Researcher: The target is a type III secretion system needle YscE family protein from Tibeticola: MHPTIDLPAQATQPGPTSVTTASDIPKLIAALEGCLHPRAQRLRACLEREPQGAELERVRIEVLGLLTLSFGRREALRRLE

The starting antibody Fv, numbered sequentially along each chain, is: VH: EVQLVESGGGLVQPGGSLRLSCAASGFTFSDITRHWVRQAPGKGLEWVGWIRASSGSTDYADSVKGRFTISADTSKNTAYLQMNSLRAEDTAVYYCARIDIGIDYWGQGTLVTVSS VL: DIQMTQSPSSLSASVGDRVTITCRASQDIYGLLAWYQQKPGKAPKLLIYSADRLESGVPSRFSGSGSGTDFTLTISSLQPEDFATYYCQQAFGDPYTFGQGTKVEIK

Where does it sit?

Modeller: Mainly across target L36 to R39 and a largely helical stretch from R58 to L77, where charged residues flank a hydrophobic surface. Binder residues carry the label heavy or light; all others are the target's. Every structure and outcome here is computed, not measured.

Researcher: What is the expected effect of light Y49W + light Y96N?

Modeller: They are expected to diminish binding. In the parent, the best design so far, light Y49 grazes E62 and light Y96 grazes T68 and L69. The variant cannot be placed reliably, so the cause is unclear.

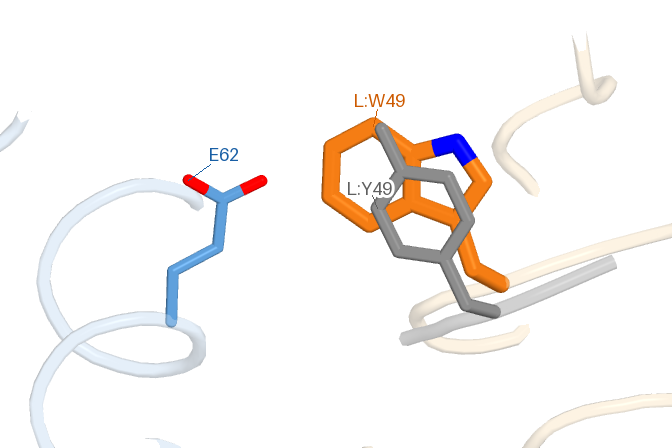
Light Y49W near target E62, overlaid on the parent's pose, with the old side chain gray, the new orange and the target blue. In every panel, a dashed line is a polar contact in that particular model; a bond that most other predictions lack is treated as absent in the text.

Researcher: Is light G93R + light Y96S at least as good as the parent?

Modeller: No, it is predicted to fall far short. The light G93 backbone hydrogen-bonds to R73. An arginine there might repel R73, but there is no dependable pose to check.

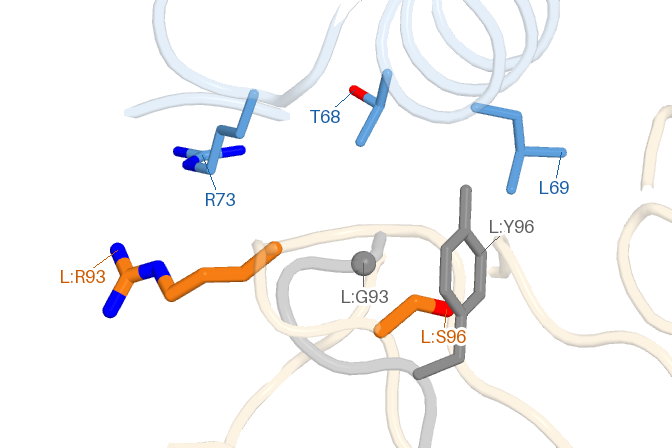
Light G93R + light Y96S with target T68, L69 and R73.

Researcher: How does heavy I32Y + heavy I99T + heavy I101L + light G93D alter the interaction?

Modeller: The modelled interaction is greatly enhanced, and this becomes the parent. Heavy Y32 covers H37 as well as P38. Heavy T99 rests against L69, its backbone hydrogen-bonding to H37. Heavy L101 keeps R39 and E62 and adds G65 and L66, perhaps because leucine branches farther from the backbone. Light D93 swaps a backbone bond to R73 for packing. No single mutation can take the credit.

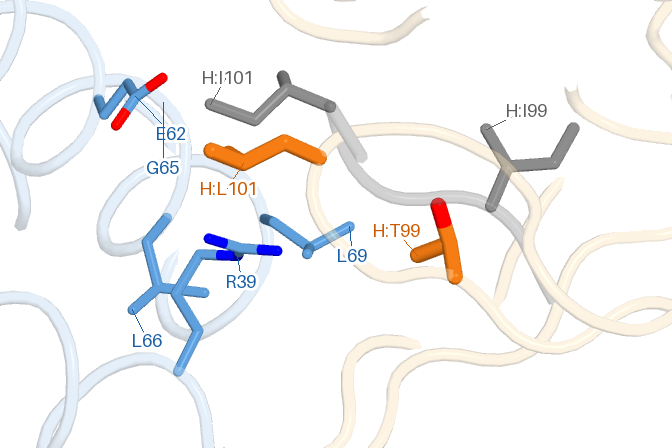
Heavy I101L + heavy I99T with target R39, E62, G65, L66 and L69.

Researcher: Does heavy T99G + heavy L101R + heavy I103L + light F92W reduce affinity?

Modeller: Yes, predicted affinity drops sharply. Heavy G99 loses H37 and L69, while heavy R101 replaces leucine's packing with a positive charge beside R39. These probably outweigh light W92's wider contact with L64, T68 and L77. Neither residue at heavy 103 makes steady contact.

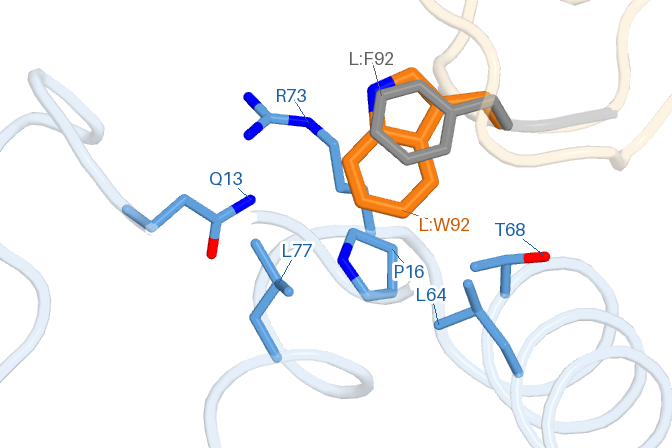
Light F92W with target L64, T68, R73 and L77, the parent overlaid on the new pose.

Researcher: Rate light L32F + light D52T.

Modeller: Very harmful, the prediction says. Light F32 adds L64 to the leucine's contacts with I61 and G65, but light T52 gives up a salt bridge to R58, and light Y49 loses its hydrogen bond to R39. Either the ring's bulk or the polar losses could matter.

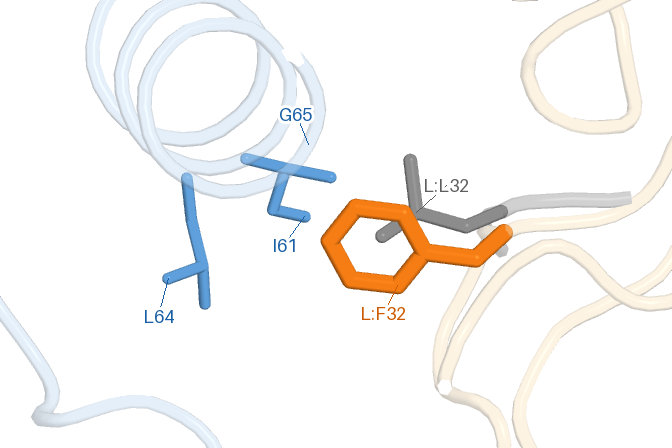
Light L32F with target I61, L64 and G65, the parent overlaid on the new pose.

Researcher: What should I expect from heavy Y32F + heavy S54V + light Y49D + light R53T?

Modeller: Much weaker predicted binding. The mutations alter residues touching H37, P38 and F71, and remove light Y49's ring from R39 and light R53's salt bridge with E62. The new pose is too uncertain to apportion blame.

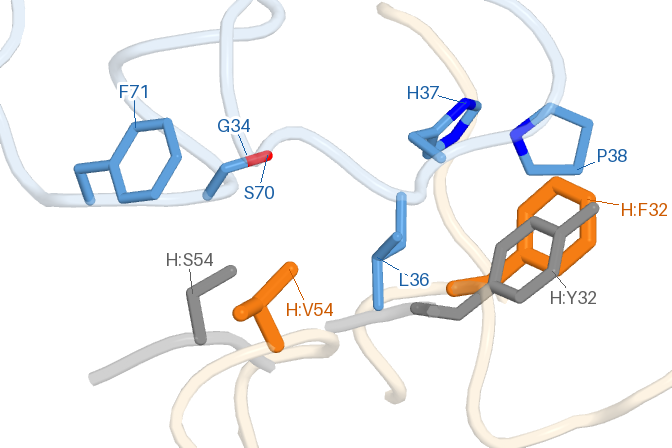
Heavy Y32F + heavy S54V with target H37, P38, S70 and F71.

Researcher: Does light D52S + light F92W clear the parent's bar?

Modeller: Yes, it is predicted to surpass it, and both mutations carry forward. Light F92 touches R73 and bonds to it through the backbone; the larger tryptophan spans L64, R73 and L77, plausibly burying more hydrophobic surface. Light S52 forfeits the R58 salt bridge, which therefore looks dispensable.

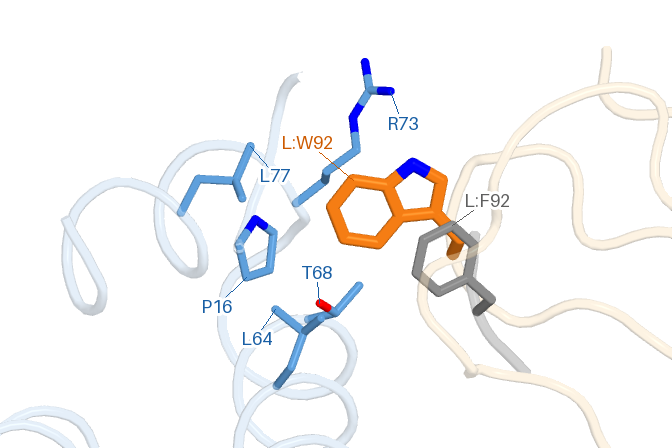
Light F92W with target L64, T68, R73 and L77.

Researcher: How does heavy L101D + light D93E change the interaction?

Modeller: The computed interaction is greatly diminished. Heavy D101 gains a salt bridge to R39 but loses leucine's packing on R39, E62, G65 and L66. Light E93 preserves the aspartate's salt bridge to R73, so lost packing is the likelier cause.

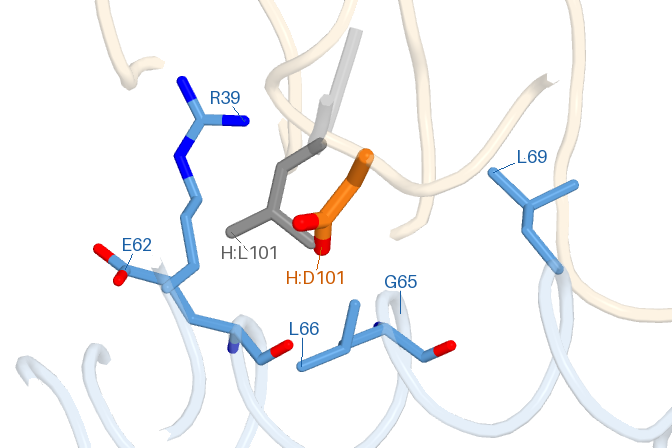
Heavy L101D with target R39, E62, G65 and L66.

Researcher: Does light G31R + light S50T lower affinity?

Modeller: No, predicted affinity is about the same, and the parent stays. Both positions go from brushing I61 to resting against it, while light R53 loses a salt bridge to E55. More contact need not mean improvement.

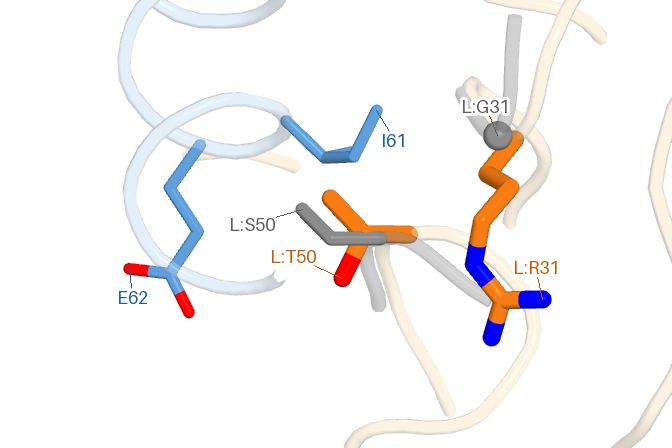
Light S50T + light G31R with target I61 and E62.

Researcher: Rate heavy D100Y + light G31S + light L32I + light Y49F.

Modeller: Predicted to be very harmful. Tyrosine cannot replace heavy D100's salt bridge to R39, a plausible cost. But the light mutations alter residues near I61, L64, G65 and R39 too, and no trustworthy pose emerges.

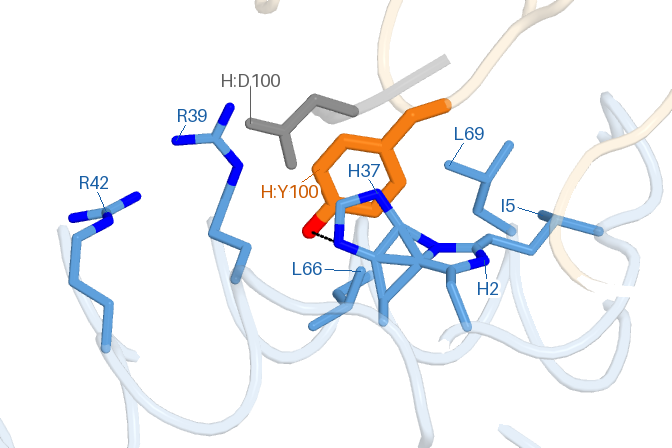
Heavy D100Y with target H37, R39, R42, L66 and L69.

Researcher: What is the expected effect of light W92Y + light D93R?

Modeller: Binding is expected to weaken. Light Y92 hydrogen-bonds to R73 but loses L64 and L77. Light R93 turns a salt bridge with R73 into a meeting of positive charges. Both probably hurt.

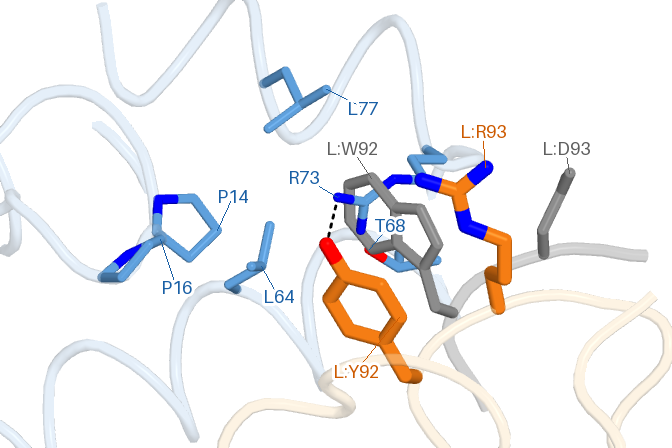
Light W92Y + light D93R with target L64, R73 and L77.

Researcher: Does heavy T99A + light A91Y at least match the parent?

Modeller: Yes, it is predicted to do better and becomes the parent. Light A91 only skims T68, whereas tyrosine lies against G65 and L69 and adds a backbone hydrogen bond to T68, apparently filling spare space. Heavy A99 retains L69 and bonds to H37 through its backbone, so threonine's hydroxyl seems unnecessary.

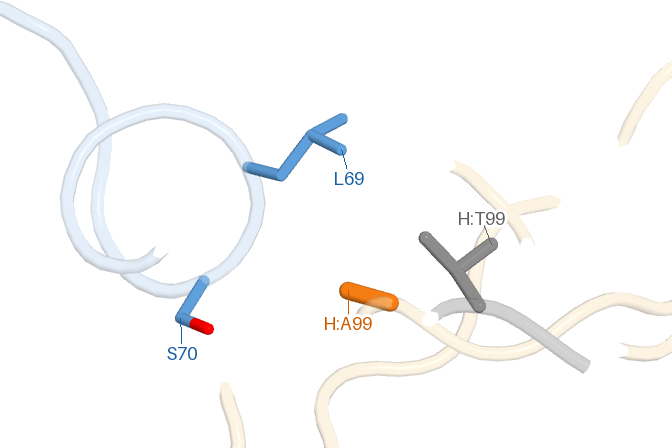
Heavy T99A with target L69 and S70.

Researcher: State how heavy Y32M + heavy L101I alters the interaction.

Modeller: The modelled interaction is much diminished. Heavy M32 still touches H37 and P38, but heavy I101 keeps only R39, losing E62 and L66, and heavy A99's bond to H37 disappears. Shape seems to matter beyond hydrophobicity, though neither mutation is isolated.

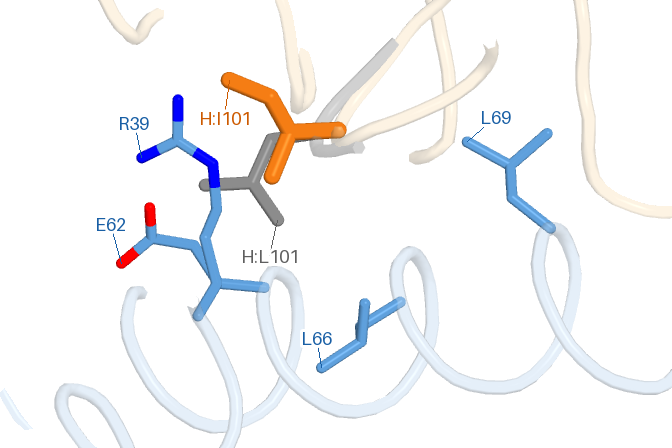
Heavy L101I with target R39, E62, L66 and L69.

Researcher: Does heavy Y32I + light W92F reduce affinity?

Modeller: Yes, a large drop is predicted. Heavy I32 retains H37 and P38, but light F92 reaches only R73, leaving L64, T68 and L77. Heavy-chain hydrogen bonds to the backbone of L69, S70 and F71 also vanish. Either large aromatic may help seat the antibody.

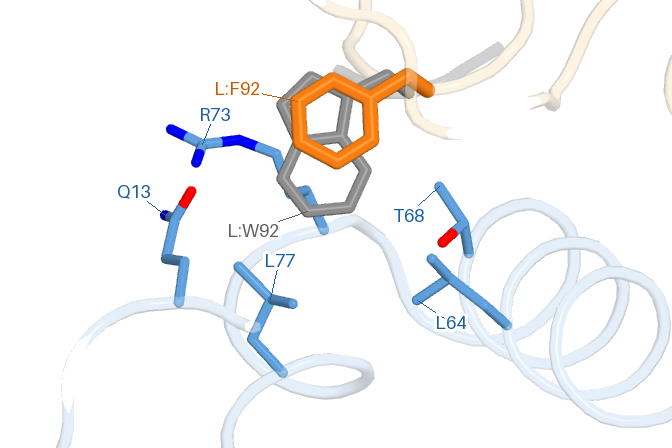
Light W92F with target L64, T68, R73 and L77.

Researcher: Rate heavy I103L + light L32I.

Modeller: Most likely neutral, by prediction, so the parent stays. Heavy L103 firms up a marginal contact with L69, while light I32 keeps L64 and G65 but loses T68. Heavy W50 also loses packing; gains and losses may cancel.

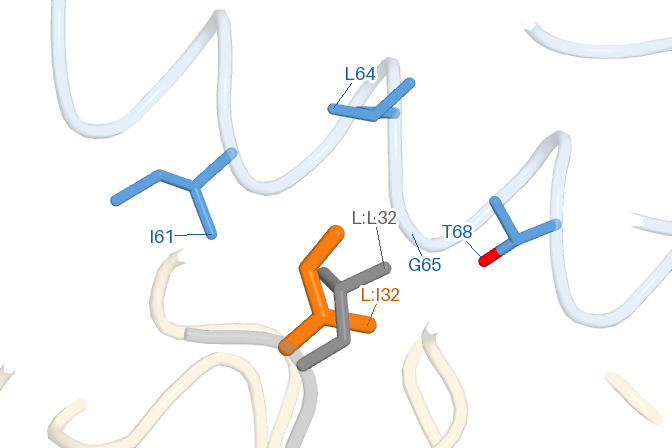
Light L32I with target I61, L64, G65 and T68.

Researcher: What should heavy A53G + light S50E do to binding?

Modeller: It is expected to weaken greatly. Light S50 scarcely meets I61 and E62; glutamate presses against both, probably repelling E62. Heavy G53 loses a faint contact with S70 and may loosen its loop.

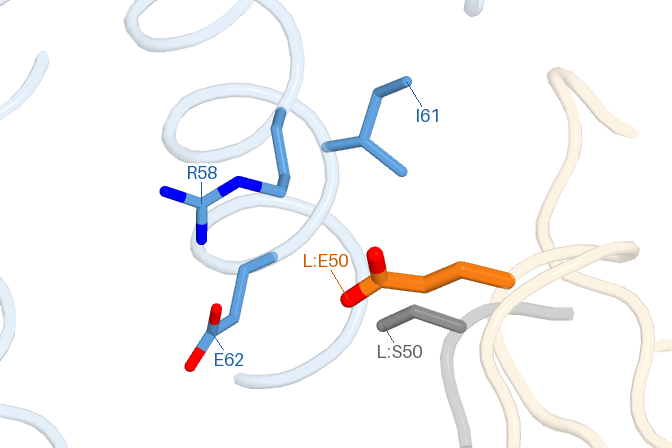
Light S50E with target R58, I61 and E62.

Researcher: Is heavy S54I + heavy D100Q as good as the parent?

Modeller: No, it falls far short in the prediction. Heavy I54 leaves F71 and merely brushes L36. Heavy Q100 stays against H37 but, being neutral, loses the R39 salt bridge. Either loss could contribute.

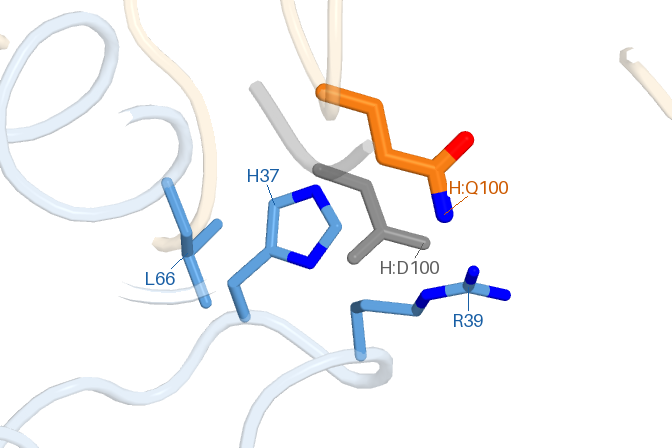
Heavy D100Q with target H37, R39 and L66.

Researcher: Which design is best overall?

Modeller: The one carrying heavy I32Y + heavy I99A + heavy I101L + light D52S + light A91Y + light F92W + light G93D. It has a confidently modelled interface and is predicted to bind far better than the start: VH: EVQLVESGGGLVQPGGSLRLSCAASGFTFSDYTRHWVRQAPGKGLEWVGWIRASSGSTDYADSVKGRFTISADTSKNTAYLQMNSLRAEDTAVYYCARADLGIDYWGQGTLVTVSS VL: DIQMTQSPSSLSASVGDRVTITCRASQDIYGLLAWYQQKPGKAPKLLIYSASRLESGVPSRFSGSGSGTDFTLTISSLQPEDFATYYCQQYWDDPYTFGQGTKVEIK

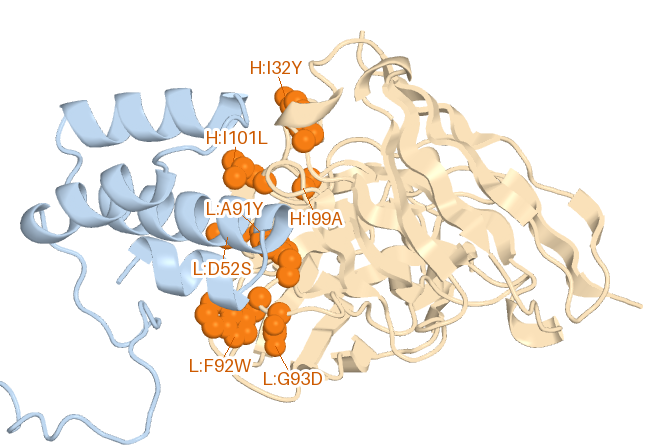
The final complex, target pale blue and binder pale orange, with side chains that differ from the start as orange spheres.

Researcher: What does this target want from a binder?

Modeller: The predictions favor broad, well-shaped packing: tyrosine at heavy 32 over H37 and P38, leucine at heavy 101 against R39, E62 and L66, tyrosine at light 91 on G65 and L69, and tryptophan at light 92 reaching L64 and L77. Alanine suffices at heavy 99, while heavy T33, heavy H35, heavy R52 and light Y96 hydrogen-bond to the target backbone from T68 to F71.

They also favor complementary charges: aspartates at heavy 100 and light 93 for R39 and R73, and arginine at light 53 for E62. They disfavor like charges beside those target residues, smaller rings at light 92, and trading heavy L101's packing for a salt bridge. Because the mutations come in groups, each preference remains an inference.